Mutating a nanobody against a bacterial DUF7700 domain-containing protein

The target, a bacterial DUF7700 domain-containing protein: MSLSRTFEAGNIWLTVEYRHFGGDEGYDIRVYSRINGNPRQILRFDCFRYQPHYHYDPLGRDERVELAGYGMSDAILWTLKQLTYHLPEMLTQAGYPDVAAGVQPEAVREAVAKLEEHLTAVLGRS

The starting nanobody, numbered sequentially along its chain: QVQLVESGGGLVQAEGSLRLSCLVSGDKFSVLELGWYRQAPGKQREFVARILVVSGIKYADSVRGRFTISKDNSKKTLYLQMGSLQPEDTAVYYCRLIILGSYWGQGTQVTVSS

Predicted structure:
């Protein structure tokens, strides 16, 4: 069991956790919002060593997209850029346009910067 | 594989300037961190400056305003422009990459005389 870290950003929050899953491993970055009062995972980025991929609406229709040819570091970099620059578009594609409309860009940028600092600290220790 | 080679160190008078370079060889230059660290005799290696993808450029308080970090993606080179140098800046300067773990160069000596 690895420790999860949470980063608040207005109407959404981010979590990060190192996971071991099905012979693969890596950083699992998730985007949550409250839907009808309940936490709901809307996006998940599985920045895994062997098969990095991400999910739109993983608890619902679950659209999985492969990051073919990526290593773990490339998947992490790509994820940070998506969260910083393309989060509303991804939330809309996940089926949550109201969550996308509520995104506060500066709050998200600050949360992603804190996530980045966390990841560089953890990766820089190995 | 990634290799880092620092250059540009040397002896300089107080208040002088030096420009350090770090050539990154290999197939990666887009990384989580590109940074400069230094180690003075008898001290722990300390942070000097870094470039992060989201947070941008960061400096240690002791060098802010005097040092400038930059990069040239086409030359795969990280730079540290050091101005207003003082004797306490004397150290071995290392460049660092963070991808999966850390990659360090061999270091370049900077000596600042009074």
């Amino acid at each position: 069991m690895s420790l999860s870290r949470t980063f608040e950003a207005g109407n959404i929050w981010l979590t990060v956790e190192y996971r071991h899953f099905g012979g693969d491993e890596g950083y699992d970055i998730r985007v949550y919002s409250r839907i009808n009062g309940n936490p709901r995972q809307i996006l998940r980025f599985d920045c895994f060593r062997y098969q990095p991929h991400y999910h739109y609406d993983p608890l619902g229709r679950d659209e999985r997209v492969e990051l073919a040819g990526y290593g773990m570091s490339d998947a992490i970099l790509w994820t940070l850029k998506q969260l910083t620059y393309h989060l509303p578009e991804m939330l809309t594609q996940a089926g949550y346009p109201d969550v996308a409309a509520g995104v506060q860009p500066e709050a998200v940028r600050e949360a992603v910067a804190k996530l980045e600092e966390h990841l560089t600290a953890v990766l820089g220790r190995s | 594989q990634v290799q880092l080679v620092e250059s540009g160190g040397g002896l300089v008078q107080a208040e002088g300037s030096l420009r350090l370079s770090c050539l990154v060889s290999g197939d990666k230059f887009s990384v989580l961190e590109l940074g400069w660290y230094r180690q003075a005799p008898g001290k722990q290696r300390e942070f000097v400056a870094r470039i992060l993808v989201v947070s941008g450029i960061k400096y240690a308080d002791s060098v802010r305003g005097r040092f400038t970090i930059s990069k040239d993606n086409s030359k795969k080179t990280l730079y540290l422009q050091m101005g207003s140098l003082q004797p306490e800046d004397t150290a071995v300067y290392y460049c660092r990459l963070i991808i999966l773990g850390s990659y360090w160069g061999q270091g370049t000596q900077v000596t600042v005389s009074s």

Every structure and every shift in binding described here comes from computation, and none has been measured.

1. Q: What happens when Gly101Val adds a branched side chain to the nanobody's CDR3 loop? A: The mutant is inferior to the starting design by the score. Valine adds bulk and restricts a backbone that glycine leaves flexible, but neither design can be placed reliably on the target, so no contact explains the result.

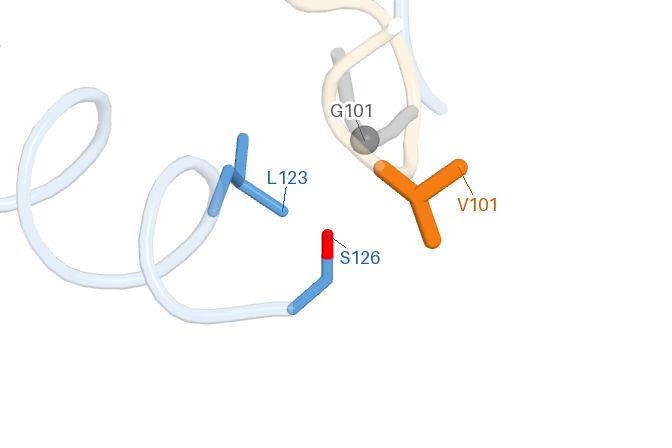
Gly101Val near target Leu123 and Ser126, with the old residue in gray, the new one in orange and the target's residues in blue. In every panel, a dashed line is a polar contact in that particular model; the text counts only contacts that most of the models share.

2. Q: How does an aromatic ring in CDR2 fare, as in Leu52Phe? A: This mutation is predicted to diminish binding. The side chain stays hydrophobic while becoming larger and flatter. With the docking uncertain before and after, we cannot say what either residue touches.

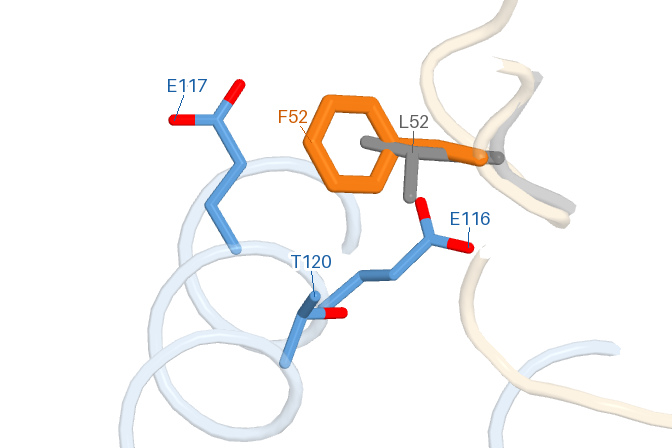
Leu52Phe, with target Glu116, Glu117 and Thr120.

3. Q: What about Ser30Tyr, in CDR1? A: The modelled interface deteriorates relative to the start. Tyrosine keeps a hydroxyl but carries it on a large ring. Size could be the problem, although there is no dependable binding geometry against which to check that idea.

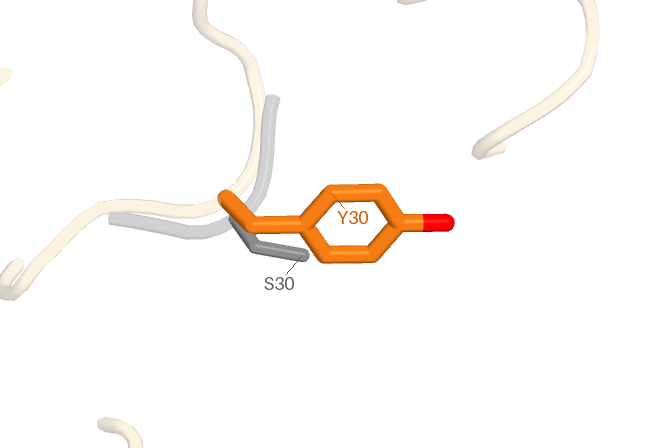
Ser30Tyr, with no target residue near enough to be drawn.

4. Q: Leu100Ile swaps one isomer for another in CDR3. What follows? A: By the score, the mutant is inferior. The branch point moves next to the backbone while size stays the same. The nanobody's position remains unresolved, so the cause is unknown.

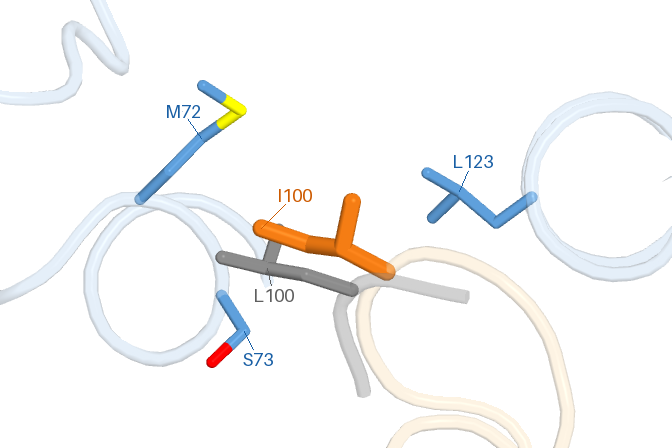
Leu100Ile, with target Met72, Ser73 and Leu123.

5. Q: What does Arg50Pro do at the beginning of CDR2? A: It is expected to diminish binding. Proline removes a positive charge and a backbone hydrogen-bond donor, and it constrains the chain. Any of these might matter, but there are no trustworthy contacts to tell them apart.

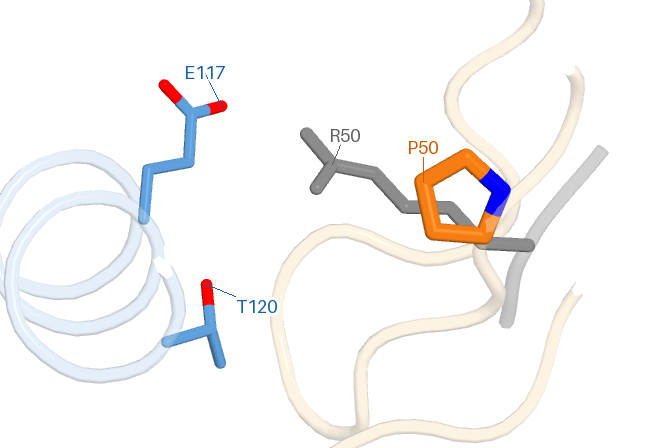
Arg50Pro, with target Glu117 and Thr120.

6. Q: Suppose Val53Asn makes CDR2 more polar. Which way does the prediction move? A: The modelled interface deteriorates. An amide replaces a small hydrophobic group, and the nanobody still finds no convincing place on the target, which leaves the decline without a structural explanation.

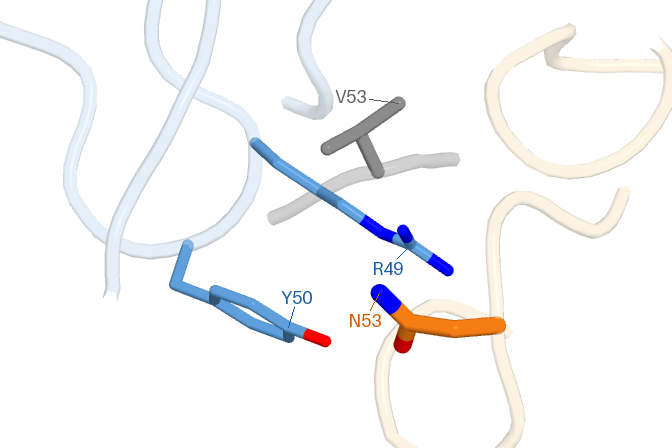
Val53Asn, with the old binder laid onto the new pose and target Arg49 and Tyr50 drawn.

7. Q: And if Arg50Glu reverses a charge in CDR2? A: This mutant is also inferior to the start by the score. Glutamate and proline both do worse than arginine, which suggests that arginine itself contributes something. The docking is too uncertain to reveal what.

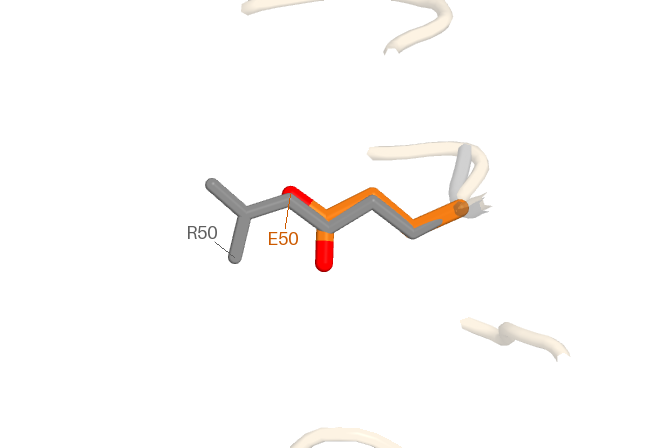
Arg50Glu, with the old binder laid onto the new pose and no target residue close enough to show.

8. Q: What comes of Ser55Phe, farther along CDR2? A: Predicted binding diminishes, so the starting sequence remains the best design so far. A small side chain able to form hydrogen bonds gives way to a bulky nonpolar one. Neither complex is well enough defined to link the loss to a contact.

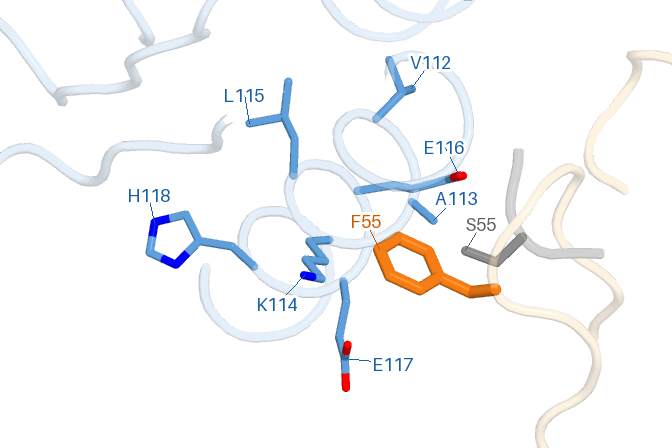
Ser55Phe, with the target stretch from Val112 to His118.

9. Q: How does the design respond to Ser30Asn in CDR1? A: The modelled interface improves greatly, and this mutant becomes the best design so far. Where the serine version has no reliable placement, the nanobody now settles against the target's helices, with Asn30 just brushing target Leu77 and Lys81. Such light contact does not explain so large a gain. Perhaps a compact amide favors a useful loop shape that neither serine nor bulky tyrosine supports.

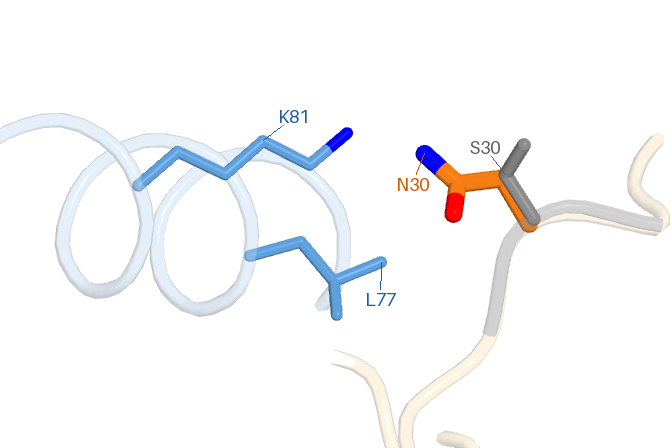
Ser30Asn, with target Leu77 and Lys81.

10. Q: With Asn30 carried forward, what is the effect of Leu32Pro in CDR1? A: It is predicted to diminish binding sharply. The binder's Leu32 rests against target Leu77 and Leu123, a natural match of hydrophobic side chains. With proline, the complex is no longer placed with any certainty. Lost packing and a distorted loop are both plausible causes, and leucine stays.

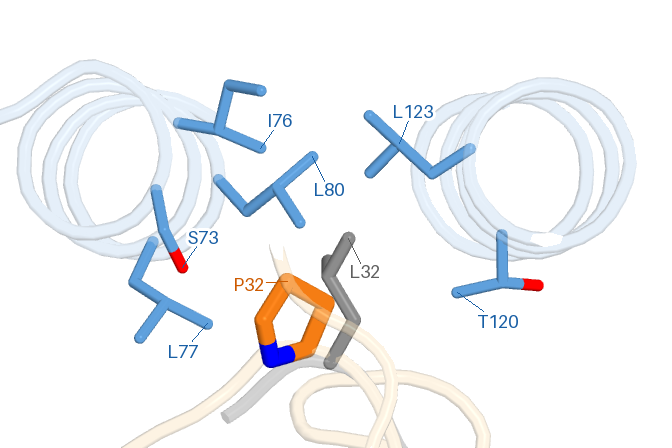
Leu32Pro, with target residues including Leu77, Leu80, Thr120 and Leu123.

11. Q: Ile98Thr puts a smaller, more polar branched residue in CDR3. How does it compare? A: The mutant is far inferior by the score to the best design so far. Ile98 lies against target Leu123 and Gly124, whereas threonine keeps only the contact with Leu123. The binder's Ile99 gains a contact with target Ser73, evidently too little to compensate. Glycine leaves a helix surface exposed, and the larger, nonpolar isoleucine probably covers it better.

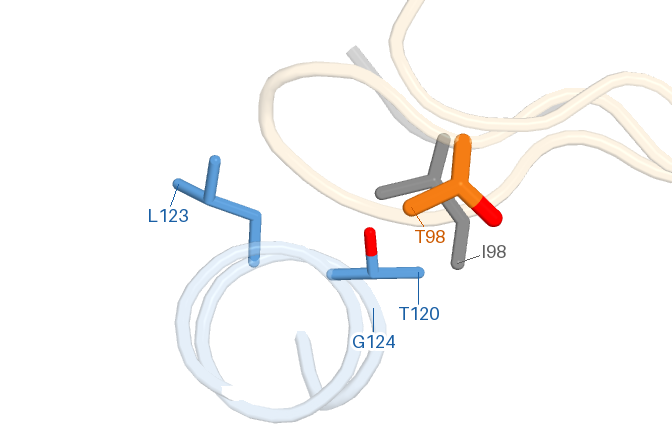
Ile98Thr, with target Thr120, Leu123 and Gly124.

12. Q: What if Val54Phe enlarges a hydrophobic residue in CDR2? A: The modelled interface deteriorates severely. Val54 nestles against target Val112, Ala113 and Glu116, and its backbone forms a hydrogen bond to Glu116. The phenylalanine mutant loses that well-defined docking. A likely reading is that the ring cannot fit where the loop approaches the helix closely enough for its backbone to bond.

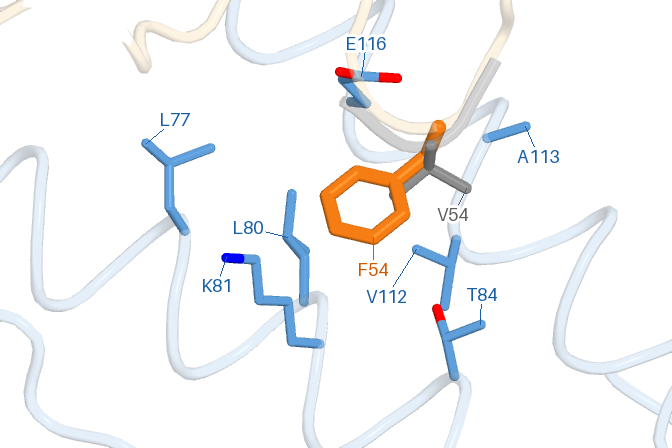
Val54Phe, with target residues including Val112, Ala113 and Glu116.

13. Q: What should we expect from Arg50Val, which puts a short nonpolar residue in CDR2? A: Binding is predicted to diminish greatly. Arg50 has no consistent contact with the target, yet with valine the nanobody's placement becomes unreliable, so direct contacts do not account for the result. Since proline and glutamate also fare worse, arginine may support the nanobody's own binding conformation or supply favorable charge.

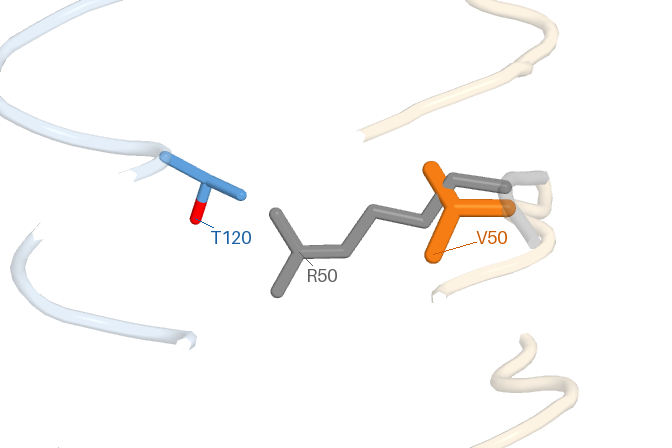
Arg50Val, with target Thr120.

14. Q: Leu52Arg brings a positive charge into CDR2. What is the outcome? A: The mutation is predicted to boost binding, and it joins Asn30 in the best design so far. Leucine simply leans on target Glu116. Arginine keeps that contact, lies along and hydrogen-bonds to target Thr120, and forms a salt bridge with target Glu117. Elsewhere, the binder's Ile99 comes to touch target Ser73. A long side chain with a charged tip appears to suit this acidic helix face. Phenylalanine, inferior in the starting background, could offer neither polar interaction.

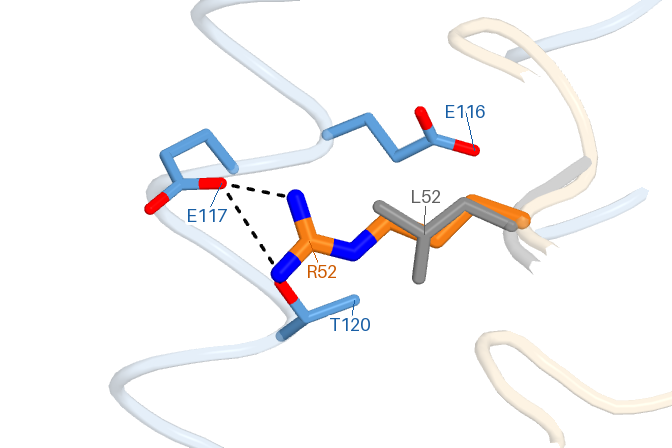
Leu52Arg, with target Glu116, Glu117 and Thr120.

15. Q: With Asn30 and Arg52 in place, what does Gly101Ser do in CDR3? A: The modelled interface improves, and serine is kept. Gly101 makes a main-chain hydrogen bond to the backbone of target Leu123. Ser101 instead sits against target Ser126, in the loop beyond the helix, and the contact between binder Ile99 and target Ser73 disappears. A small polar residue may fit this edge better than either glycine or branched valine, though valine is tested only in the starting background.

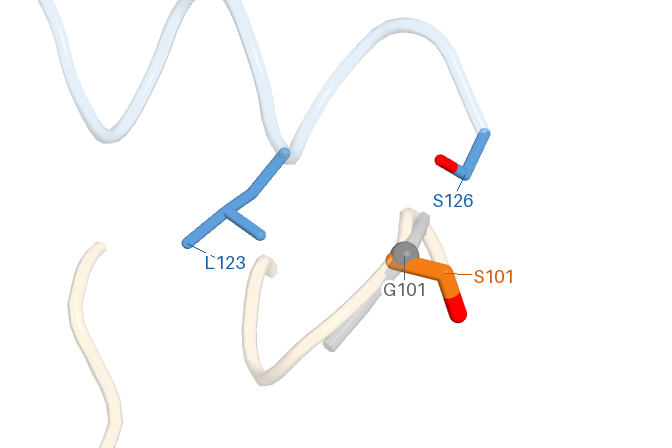
Gly101Ser, with target Leu123 and Ser126.

16. Q: How does arginine fare in CDR1, as Leu32Arg? A: By the score, the mutant is far inferior to the best design so far. In that design Leu32 is seated against target Leu77 and Thr120, while the arginine version yields no credible docking. Burying a long, charged side chain beside Leu77 is probably costly. Together with the proline result, this suggests that the site favors leucine's shape and hydrophobicity.

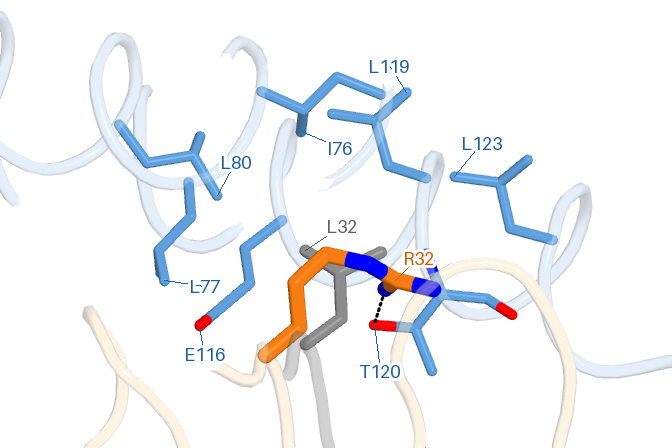
Leu32Arg, with target residues including Leu77, Leu80, Thr120 and Leu123.

The best design overall is Ser30Asn/Leu52Arg/Gly101Ser, far superior to the start by the score and with a confidently predicted interface: QVQLVESGGGLVQAEGSLRLSCLVSGDKFNVLELGWYRQAPGKQREFVARIRVVSGIKYADSVRGRFTISKDNSKKTLYLQMGSLQPEDTAVYYCRLIILSSYWGQGTQVTVSS

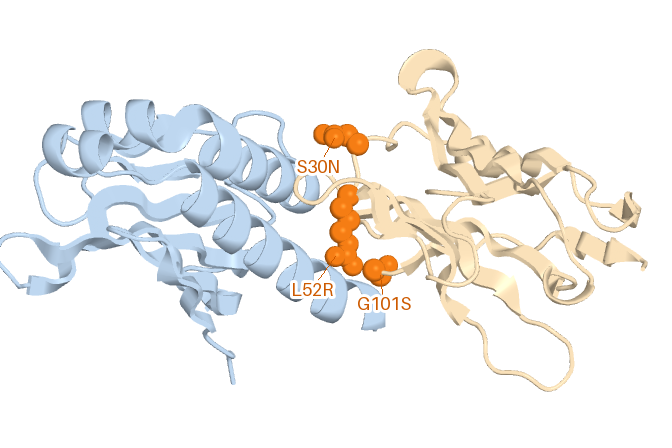
The whole final complex, with the target in pale blue, the binder in pale orange and the side chains that differ from the start as orange spheres.

What, then, does this target want from a binder? The predictions favor hydrophobic side chains against the nonpolar parts of its helices. Binder Leu32 meets target Leu77 and Thr120, binder Ile98 covers target Leu123 and Gly124, and a compact Val54 fits against target Val112, Ala113 and Glu116. Binder Val53 extends the packing to target Leu77 and Lys81, and binder Leu100 to target Met72 and Ser73.

On the acidic helix face, the models favor positive charge and hydrogen-bond donors. Binder Arg52 engages target Glu117 and Thr120, while target Glu116 bonds to the binder's backbone at positions 53 to 55 and to the Ser55 side chain. Small polar residues are preferred at binder positions 30 and 101, asparagine and serine respectively. Other modelled links remain untested by mutation: binder Lys28 forms a salt bridge with target Asp74, binder Arg96 and Ser102 bond to the backbone of target Gly124, and Ser102 also pairs its backbone with that of target Ser126.

The predictions argue against proline or arginine at binder position 32, threonine at 98 and a large ring at 54. They also favor keeping the binder's Arg50, despite its lack of a steady partner on the target. Aromatic residues at 30, 52 and 55 are disfavored too, as are Val53Asn, Leu100Ile and Gly101Val, although that evidence comes from designs whose placement is uncertain.